Client: My target is a bacterial protein of the nuclear transport factor 2 family. Its sequence is: MRREEVATFAAQWAAAWNRADVEAVLAHFHDDIVFTSPTALAVAGTATVHGKPALRAYWRAALAGIGTLHFTVDRVLWDPASRELAIIYVSRVDGRVRRMSENLRFGEDGLIIAAEVFHGVAGED

My starting binder is this nanobody: QLQLVESGGGLVQAGGSMRLSCAASRNIGSYLVGWHRQAPGKQRELVAKIFADLIRYADSVKGRFTISRDNTKNTVYLQMNSLKVEDTAVYYCAALNVMNGEEYWGQGTQVTVSS

What is the site like?

Consultant: Helices and loops supply a largely hydrophobic surface, including Val43, Tyr58 and Ala62, while strands contribute Val93, Arg96, Arg98 and His119. Numbering is sequential along each chain, with no antibody scheme. All structures and binding changes here are computed predictions, unconfirmed by measurement. Each candidate is built on and compared with the reference, the best design so far, and its substitutions carry forward only if it replaces that reference.

Client: What do leucine 32 to tryptophan and tyrosine 104 to aspartate do to the binder's affinity?

Consultant: They are predicted to lower it. In the reference, Leu32 in CDR1 rests against target Ala42 and Val43, and Tyr104 in CDR3 against target Arg96. The candidate has no reliable modelled pose. Tryptophan may be too bulky, or aspartate's charge may not compensate for the lost ring.

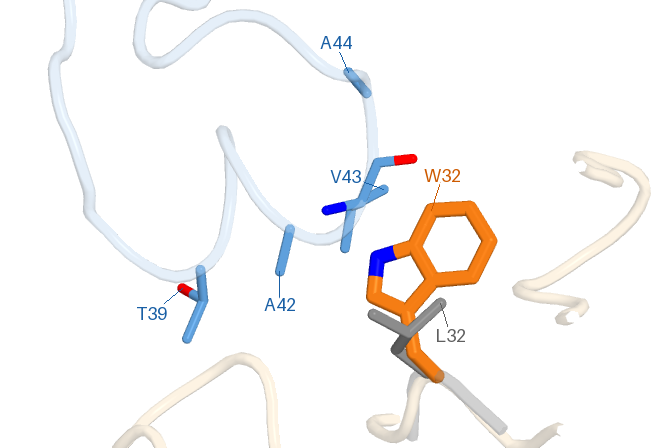
Leucine 32 to tryptophan, overlaid on the reference pose near target Ala42 and Val43, with the old side chain gray, the new orange and the target blue. These views use one predicted model apiece and draw its polar contacts as dashes; the text counts only contacts that most of the models share.

Client: With leucine 96 to tryptophan and glycine 101 to asparagine, would the binder lose grip?

Consultant: Yes, its predicted grip loosens greatly. Both lie in CDR3, where Leu96 meets target Thr39 and Gly101 grazes target Thr39, Arg98 and His119. Enlarging both might crowd that spot, though no trustworthy structure shows this.

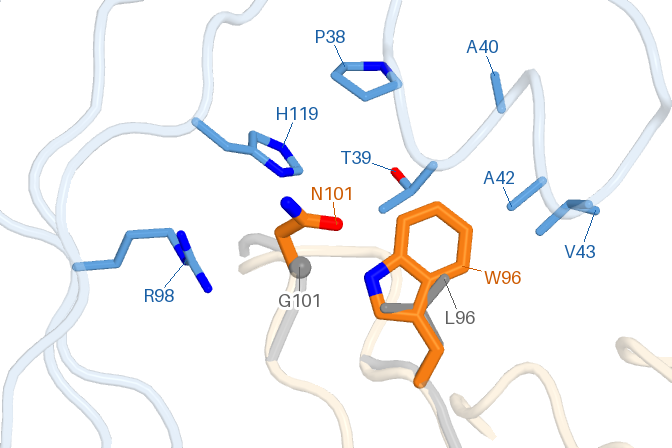
Leucine 96 to tryptophan and glycine 101 to asparagine, overlaid on the reference pose near target Thr39, Arg98 and His119.

Client: Would phenylalanine 51 to tyrosine and asparagine 100 to proline hurt how it sticks?

Consultant: Yes, they are predicted to hurt badly. Phe51 in CDR2 nestles among target Val43, Tyr58, Ala61 and Ala62. Binder Asn100 touches target Val93 and Met100, and its backbone hydrogen-bonds to target Arg98. The candidate's placement is uncertain, but tyrosine could bury a polar hydroxyl, and proline could distort that backbone.

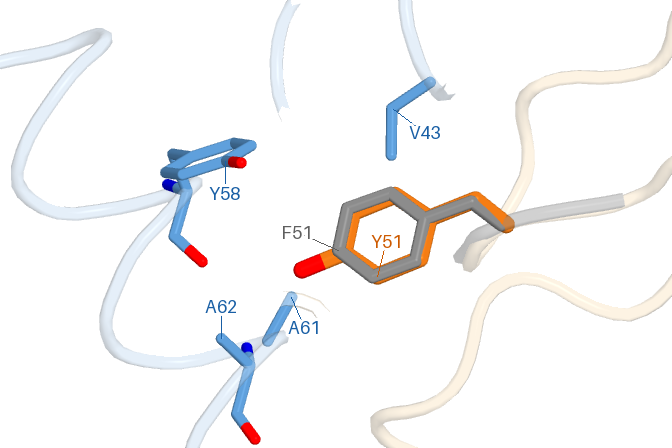
Phenylalanine 51 to tyrosine, overlaid on the reference pose among target Val43, Tyr58, Ala61 and Ala62.

Client: How do you rate glycine 29 to asparagine with asparagine 97 to leucine?

Consultant: Strongly beneficial in the predictions, so this becomes the reference. Binder position 29, previously without a steady contact, now meets target Ala64. Binder Asn97 only brushes the target, whereas Leu97 settles against target Val93, a sensible hydrophobic pairing. Binder Tyr104 also gains a hydrogen bond to target Arg96, while binder Ser30 loses one to target Ala62. Either substitution could drive the gain.

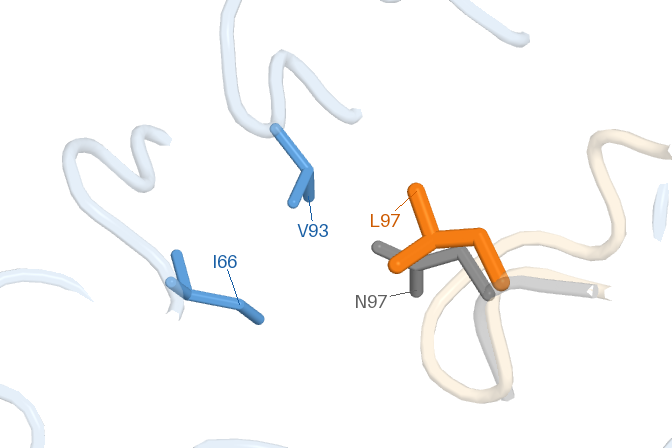
Asparagine 97 to leucine, beside target Ile66 and Val93.

Client: I need a binder at least as good as the reference. Does alanine 52 to tryptophan with glutamate 102 to tyrosine clear that bar?

Consultant: It roughly matches it in predicted binding, so the reference stays. Binder Ala52 scarcely reaches target Ala61; Trp52 hydrogen-bonds to that residue's backbone and covers target Ala64 too. Binder Tyr102 trades glutamate's salt bridge with target Arg98 for a hydrogen bond to target Arg96. Gains and losses may cancel.

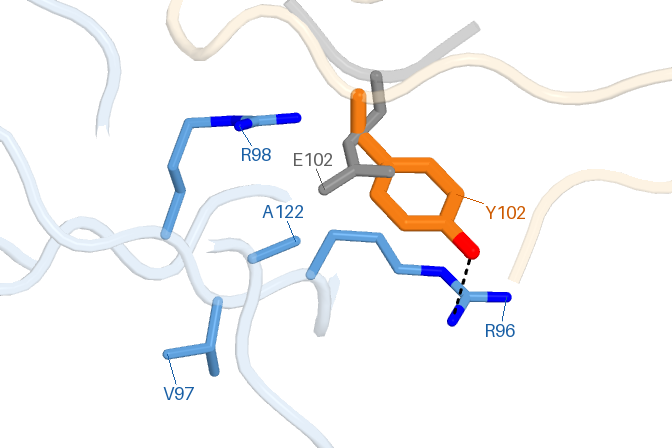
Glutamate 102 to tyrosine, beside target Arg96 and Arg98.

Client: What do serine 30 to glycine and arginine 56 to isoleucine do to affinity?

Consultant: They raise predicted affinity, giving a new reference. Binder Gly30 keeps the backbone hydrogen bond with target Ala64 but loses serine's contact with target Ile66. Binder position 56 is marginal before and after. Elsewhere, binder Leu54 gains target Ala44, and binder Met99 shifts from target Ile66 to Val93. The substituted residues' own contacts don't explain the improvement.

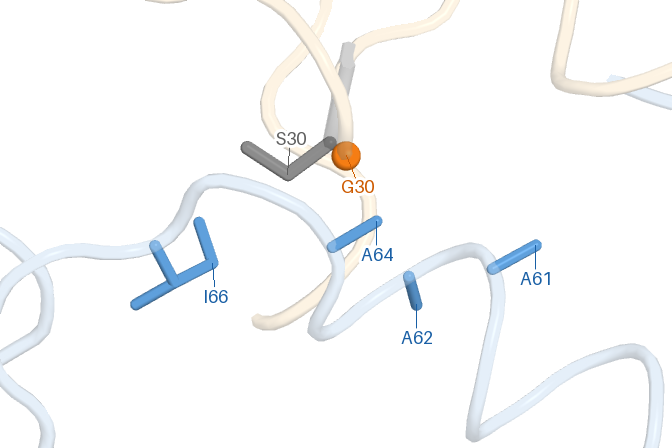
Serine 30 to glycine, near target Ala64 and Ile66.

Client: Would asparagine 100 to threonine with glycine 101 to tyrosine loosen its grip?

Consultant: Yes, sharply, as modelled. Binder Thr100 still touches target Val93 but lacks asparagine's hydrogen bonds with target Arg96 and Arg98. Binder Tyr101 adds packing against target Pro38, Thr39 and His119, yet binder Met99 loses target Trp17 and Val93. The new contacts may come at the cost of unseating CDR3.

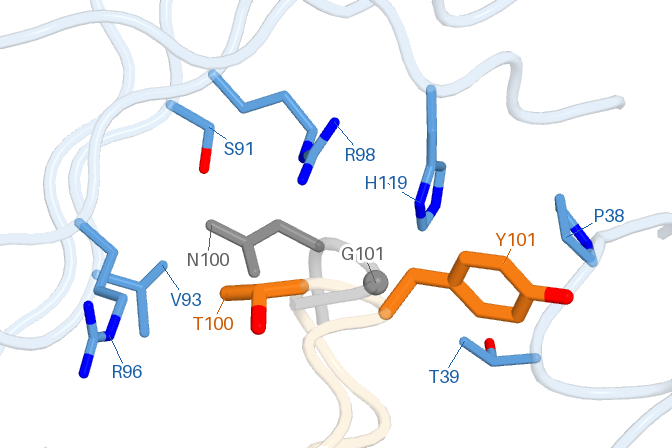
Asparagine 100 to threonine and glycine 101 to tyrosine, near target Thr39, Val93, Arg98 and His119.

Client: Would phenylalanine 51 to proline and asparagine 100 to serine hurt binding?

Consultant: Yes, a large loss is predicted, and no dependable pose emerges. Proline removes the ring lying against target Val43 and Tyr58, and serine may be too short to reach the backbone of target Arg96 as asparagine does.

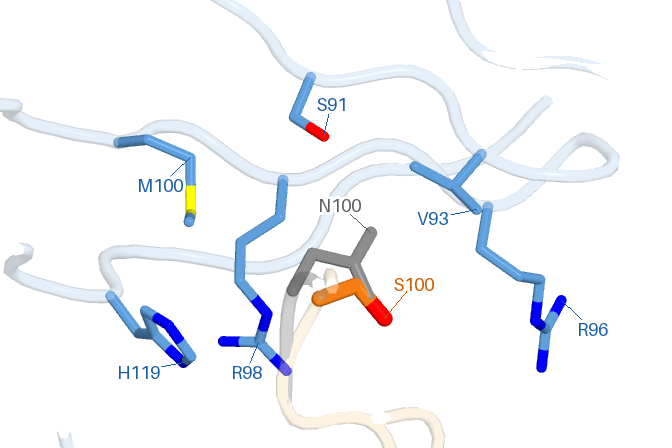
Asparagine 100 to serine, near target Val93, Arg96 and Arg98.

Client: Rate leucine 96 to isoleucine with valine 98 to tyrosine.

Consultant: Very harmful, the predictions suggest. Binder Ile96 loses leucine's contact with target Thr39. Binder Tyr98 keeps valine's contacts with target Thr39, Tyr58 and Ala62 and adds Val43, but binder Gly30 loses its hydrogen bond, and binder Met99 loses target Leu63 and Val93. The larger ring may displace its neighbours.

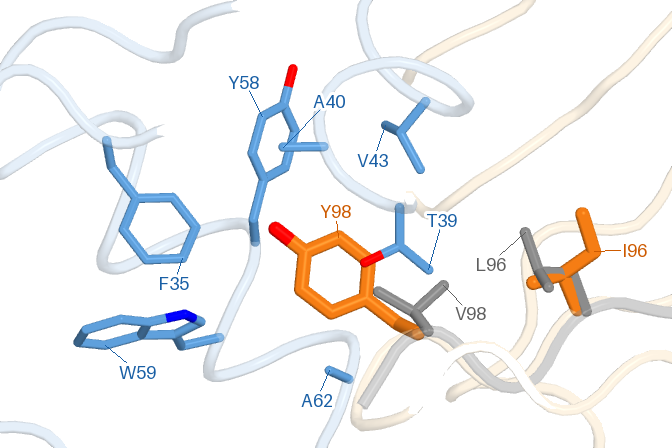
Valine 98 to tyrosine and leucine 96 to isoleucine, near target Thr39, Val43 and Tyr58.

Client: Is phenylalanine 51 to isoleucine with glutamate 102 to tryptophan at least as good as the reference?

Consultant: No, its predicted binding falls far short. Binder Ile51 retains target Val43 and Ala61 but misses Tyr58 and Ala62. Binder Trp102 lies against target Arg96 and Ala122, without the salt bridge to Arg98. The Tyr102 candidate tolerates losing that bridge, so I suspect the missing phenyl ring.

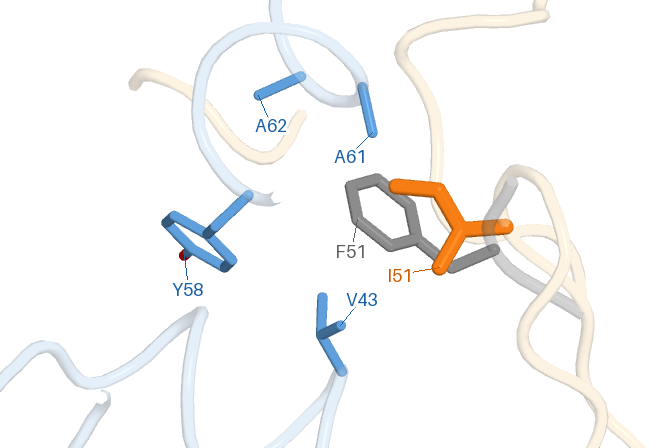
Phenylalanine 51 to isoleucine, among target Val43, Tyr58, Ala61 and Ala62.

Client: What happens to affinity with methionine 99 to asparagine and asparagine 100 to serine?

Consultant: It is predicted to drop steeply. Binder Met99 occupies a hydrophobic pocket formed by target Trp17, Ala62, Leu63 and Val93. A short, polar asparagine probably suits it poorly, and serine may weaken the adjacent hydrogen bonding, though the new contacts cannot be assigned reliably.

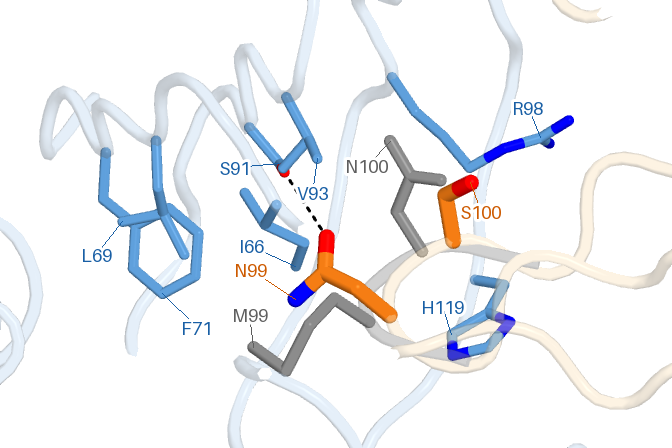
Methionine 99 to asparagine and asparagine 100 to serine, near target Ile66, Val93 and Arg98.

Client: Would it lose grip with leucine 96 to asparagine and methionine 99 to valine?

Consultant: Yes, a much looser grip is expected. Binder Asn96 lets go of target Thr39. Binder Val99 touches target Ile66 and Val93 but not Trp17, Ala62 or Leu63, suggesting that the pocket needs length as well as hydrophobicity.

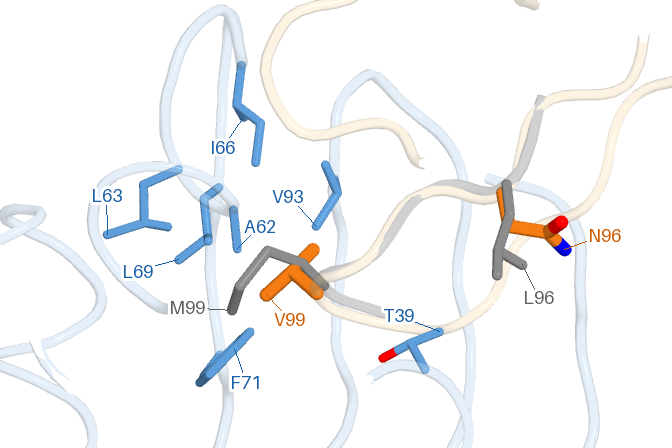
Methionine 99 to valine and leucine 96 to asparagine, near target Thr39, Leu63, Ile66 and Val93.

Client: Would glycine 30 to arginine and glycine 101 to proline hurt how it sticks?

Consultant: Yes, severely, according to the prediction, which leaves the pose unresolved. In the reference, binder Gly30 bonds to target Ala64, and binder Gly101 skims target Arg98 and His119. Arginine might crowd CDR1, while proline might bend CDR3 unfavorably.

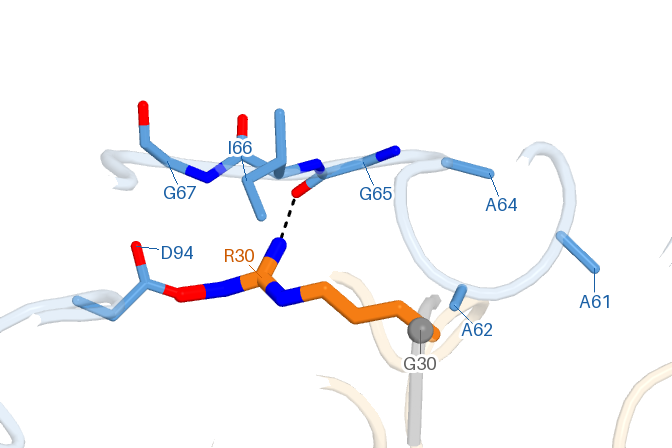
Glycine 30 to arginine, near target Ala64 and Ile66.

Client: How would you rate glycine 101 to serine with glutamate 102 to alanine?

Consultant: Beneficial, as predicted, and this becomes the reference. Where glycine hardly engages, binder Ser101 packs against and hydrogen-bonds to target His119 and Arg98, the latter through its backbone. Binder Ala102 gives up the salt bridge but still touches target Arg96. Binder Tyr31, Asn100 and Glu103 gain hydrogen bonds to target Asp94, Ser91 and Arg96, respectively. This network plausibly outweighs the lost charge pair.

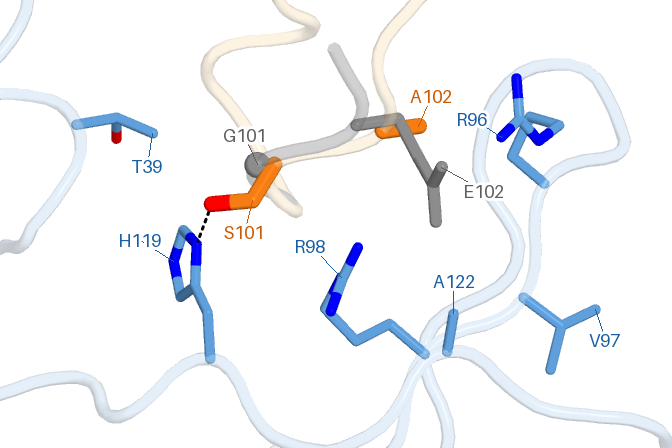
Glycine 101 to serine and glutamate 102 to alanine, beside target Arg96, Arg98 and His119.

Client: Does asparagine 29 to methionine with valine 98 to histidine at least match that reference?

Consultant: No, it is predicted to fall well below it. Binder Met29 still meets target Ala64. Binder His98 adds contact with target Val43 and a hydrogen bond to target Tyr58, but binder Ser101 loses target Arg98. As with tyrosine, a ring here may gain locally while disturbing its neighbours.

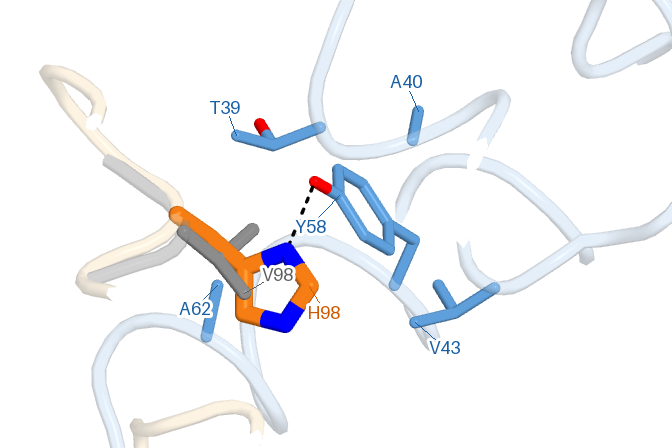
Valine 98 to histidine, near target Thr39, Val43 and Tyr58.

Client: What do asparagine 29 to serine and phenylalanine 51 to methionine do to affinity?

Consultant: They lower the computed affinity. Binder Ser29 keeps target Ala64, while binder Met51 keeps target Val43, Ala61 and Ala62 but loses Tyr58. A flexible hydrophobic chain may only partly replace the ring.

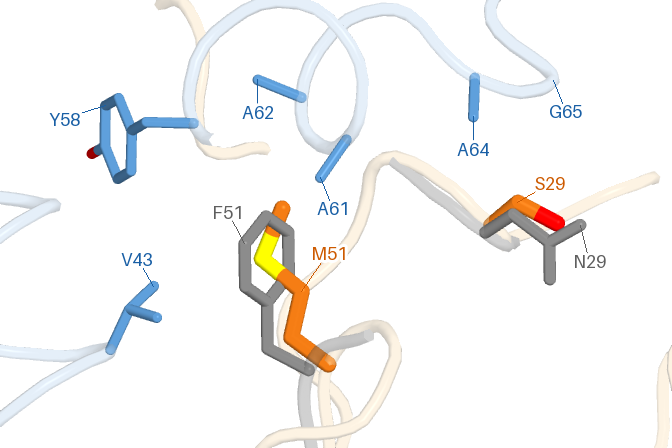
Phenylalanine 51 to methionine and asparagine 29 to serine, near target Val43, Tyr58 and Ala64.

Client: Would phenylalanine 51 to proline with leucine 97 to isoleucine cost it grip?

Consultant: Yes, a great deal, as modelled. Binder Pro51 leaves phenylalanine's patch for target Ala42, while binder Ile97 keeps target Val93 and adds Arg96. Binder Asn29 and Gly30 both lose target Ala64, suggesting that the nanobody shifts on the site.

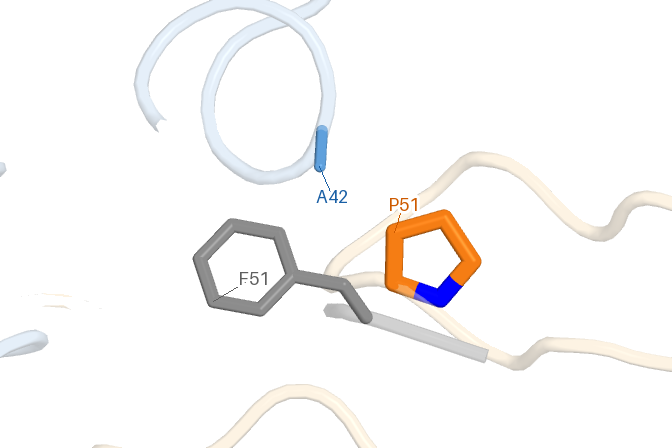
Phenylalanine 51 to proline near target Ala42, with the reference binder overlaid on the new pose.

Client: Which design is best overall?

Consultant: The one combining glycine 29 to asparagine, serine 30 to glycine, arginine 56 to isoleucine, asparagine 97 to leucine, glycine 101 to serine and glutamate 102 to alanine. It is predicted to bind far better than the start, with a confidently modelled interface. Its sequence is: QLQLVESGGGLVQAGGSMRLSCAASRNINGYLVGWHRQAPGKQRELVAKIFADLIIYADSVKGRFTISRDNTKNTVYLQMNSLKVEDTAVYYCAALLVMNSAEYWGQGTQVTVSS

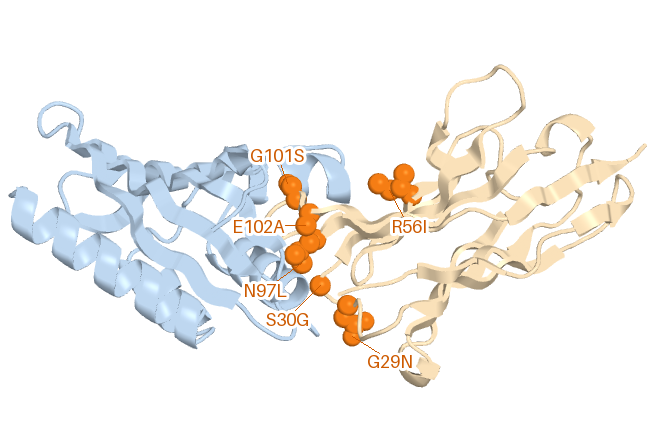
The final complex, with the target pale blue, the binder pale orange and side chains that differ from the start as orange spheres.

Client: So what does this target want from a binder?

Consultant: The substitutions come in pairs, so individual preferences are inferences. The predictions favor a hydrophobic core on the binder: Phe51 against target Val43 and Tyr58, a long Met99 reaching target Trp17 and Leu63, Leu96 and a compact Val98 at target Thr39, and Leu97 on target Val93.

Around that core, they favor small polar residues, binder Asn100 and Ser101, hydrogen-bonding to the target's strands, and binder Asn29 and Gly30 close to target Ala64. A negative charge at binder position 102 appears dispensable.

On the binder, they argue against replacing Phe51, Leu96 or Asn100, shortening Met99, putting rings at 98 or 101, or adding proline to the contact loops. Extra contacts at one position seem of little use when neighbouring residues lose theirs.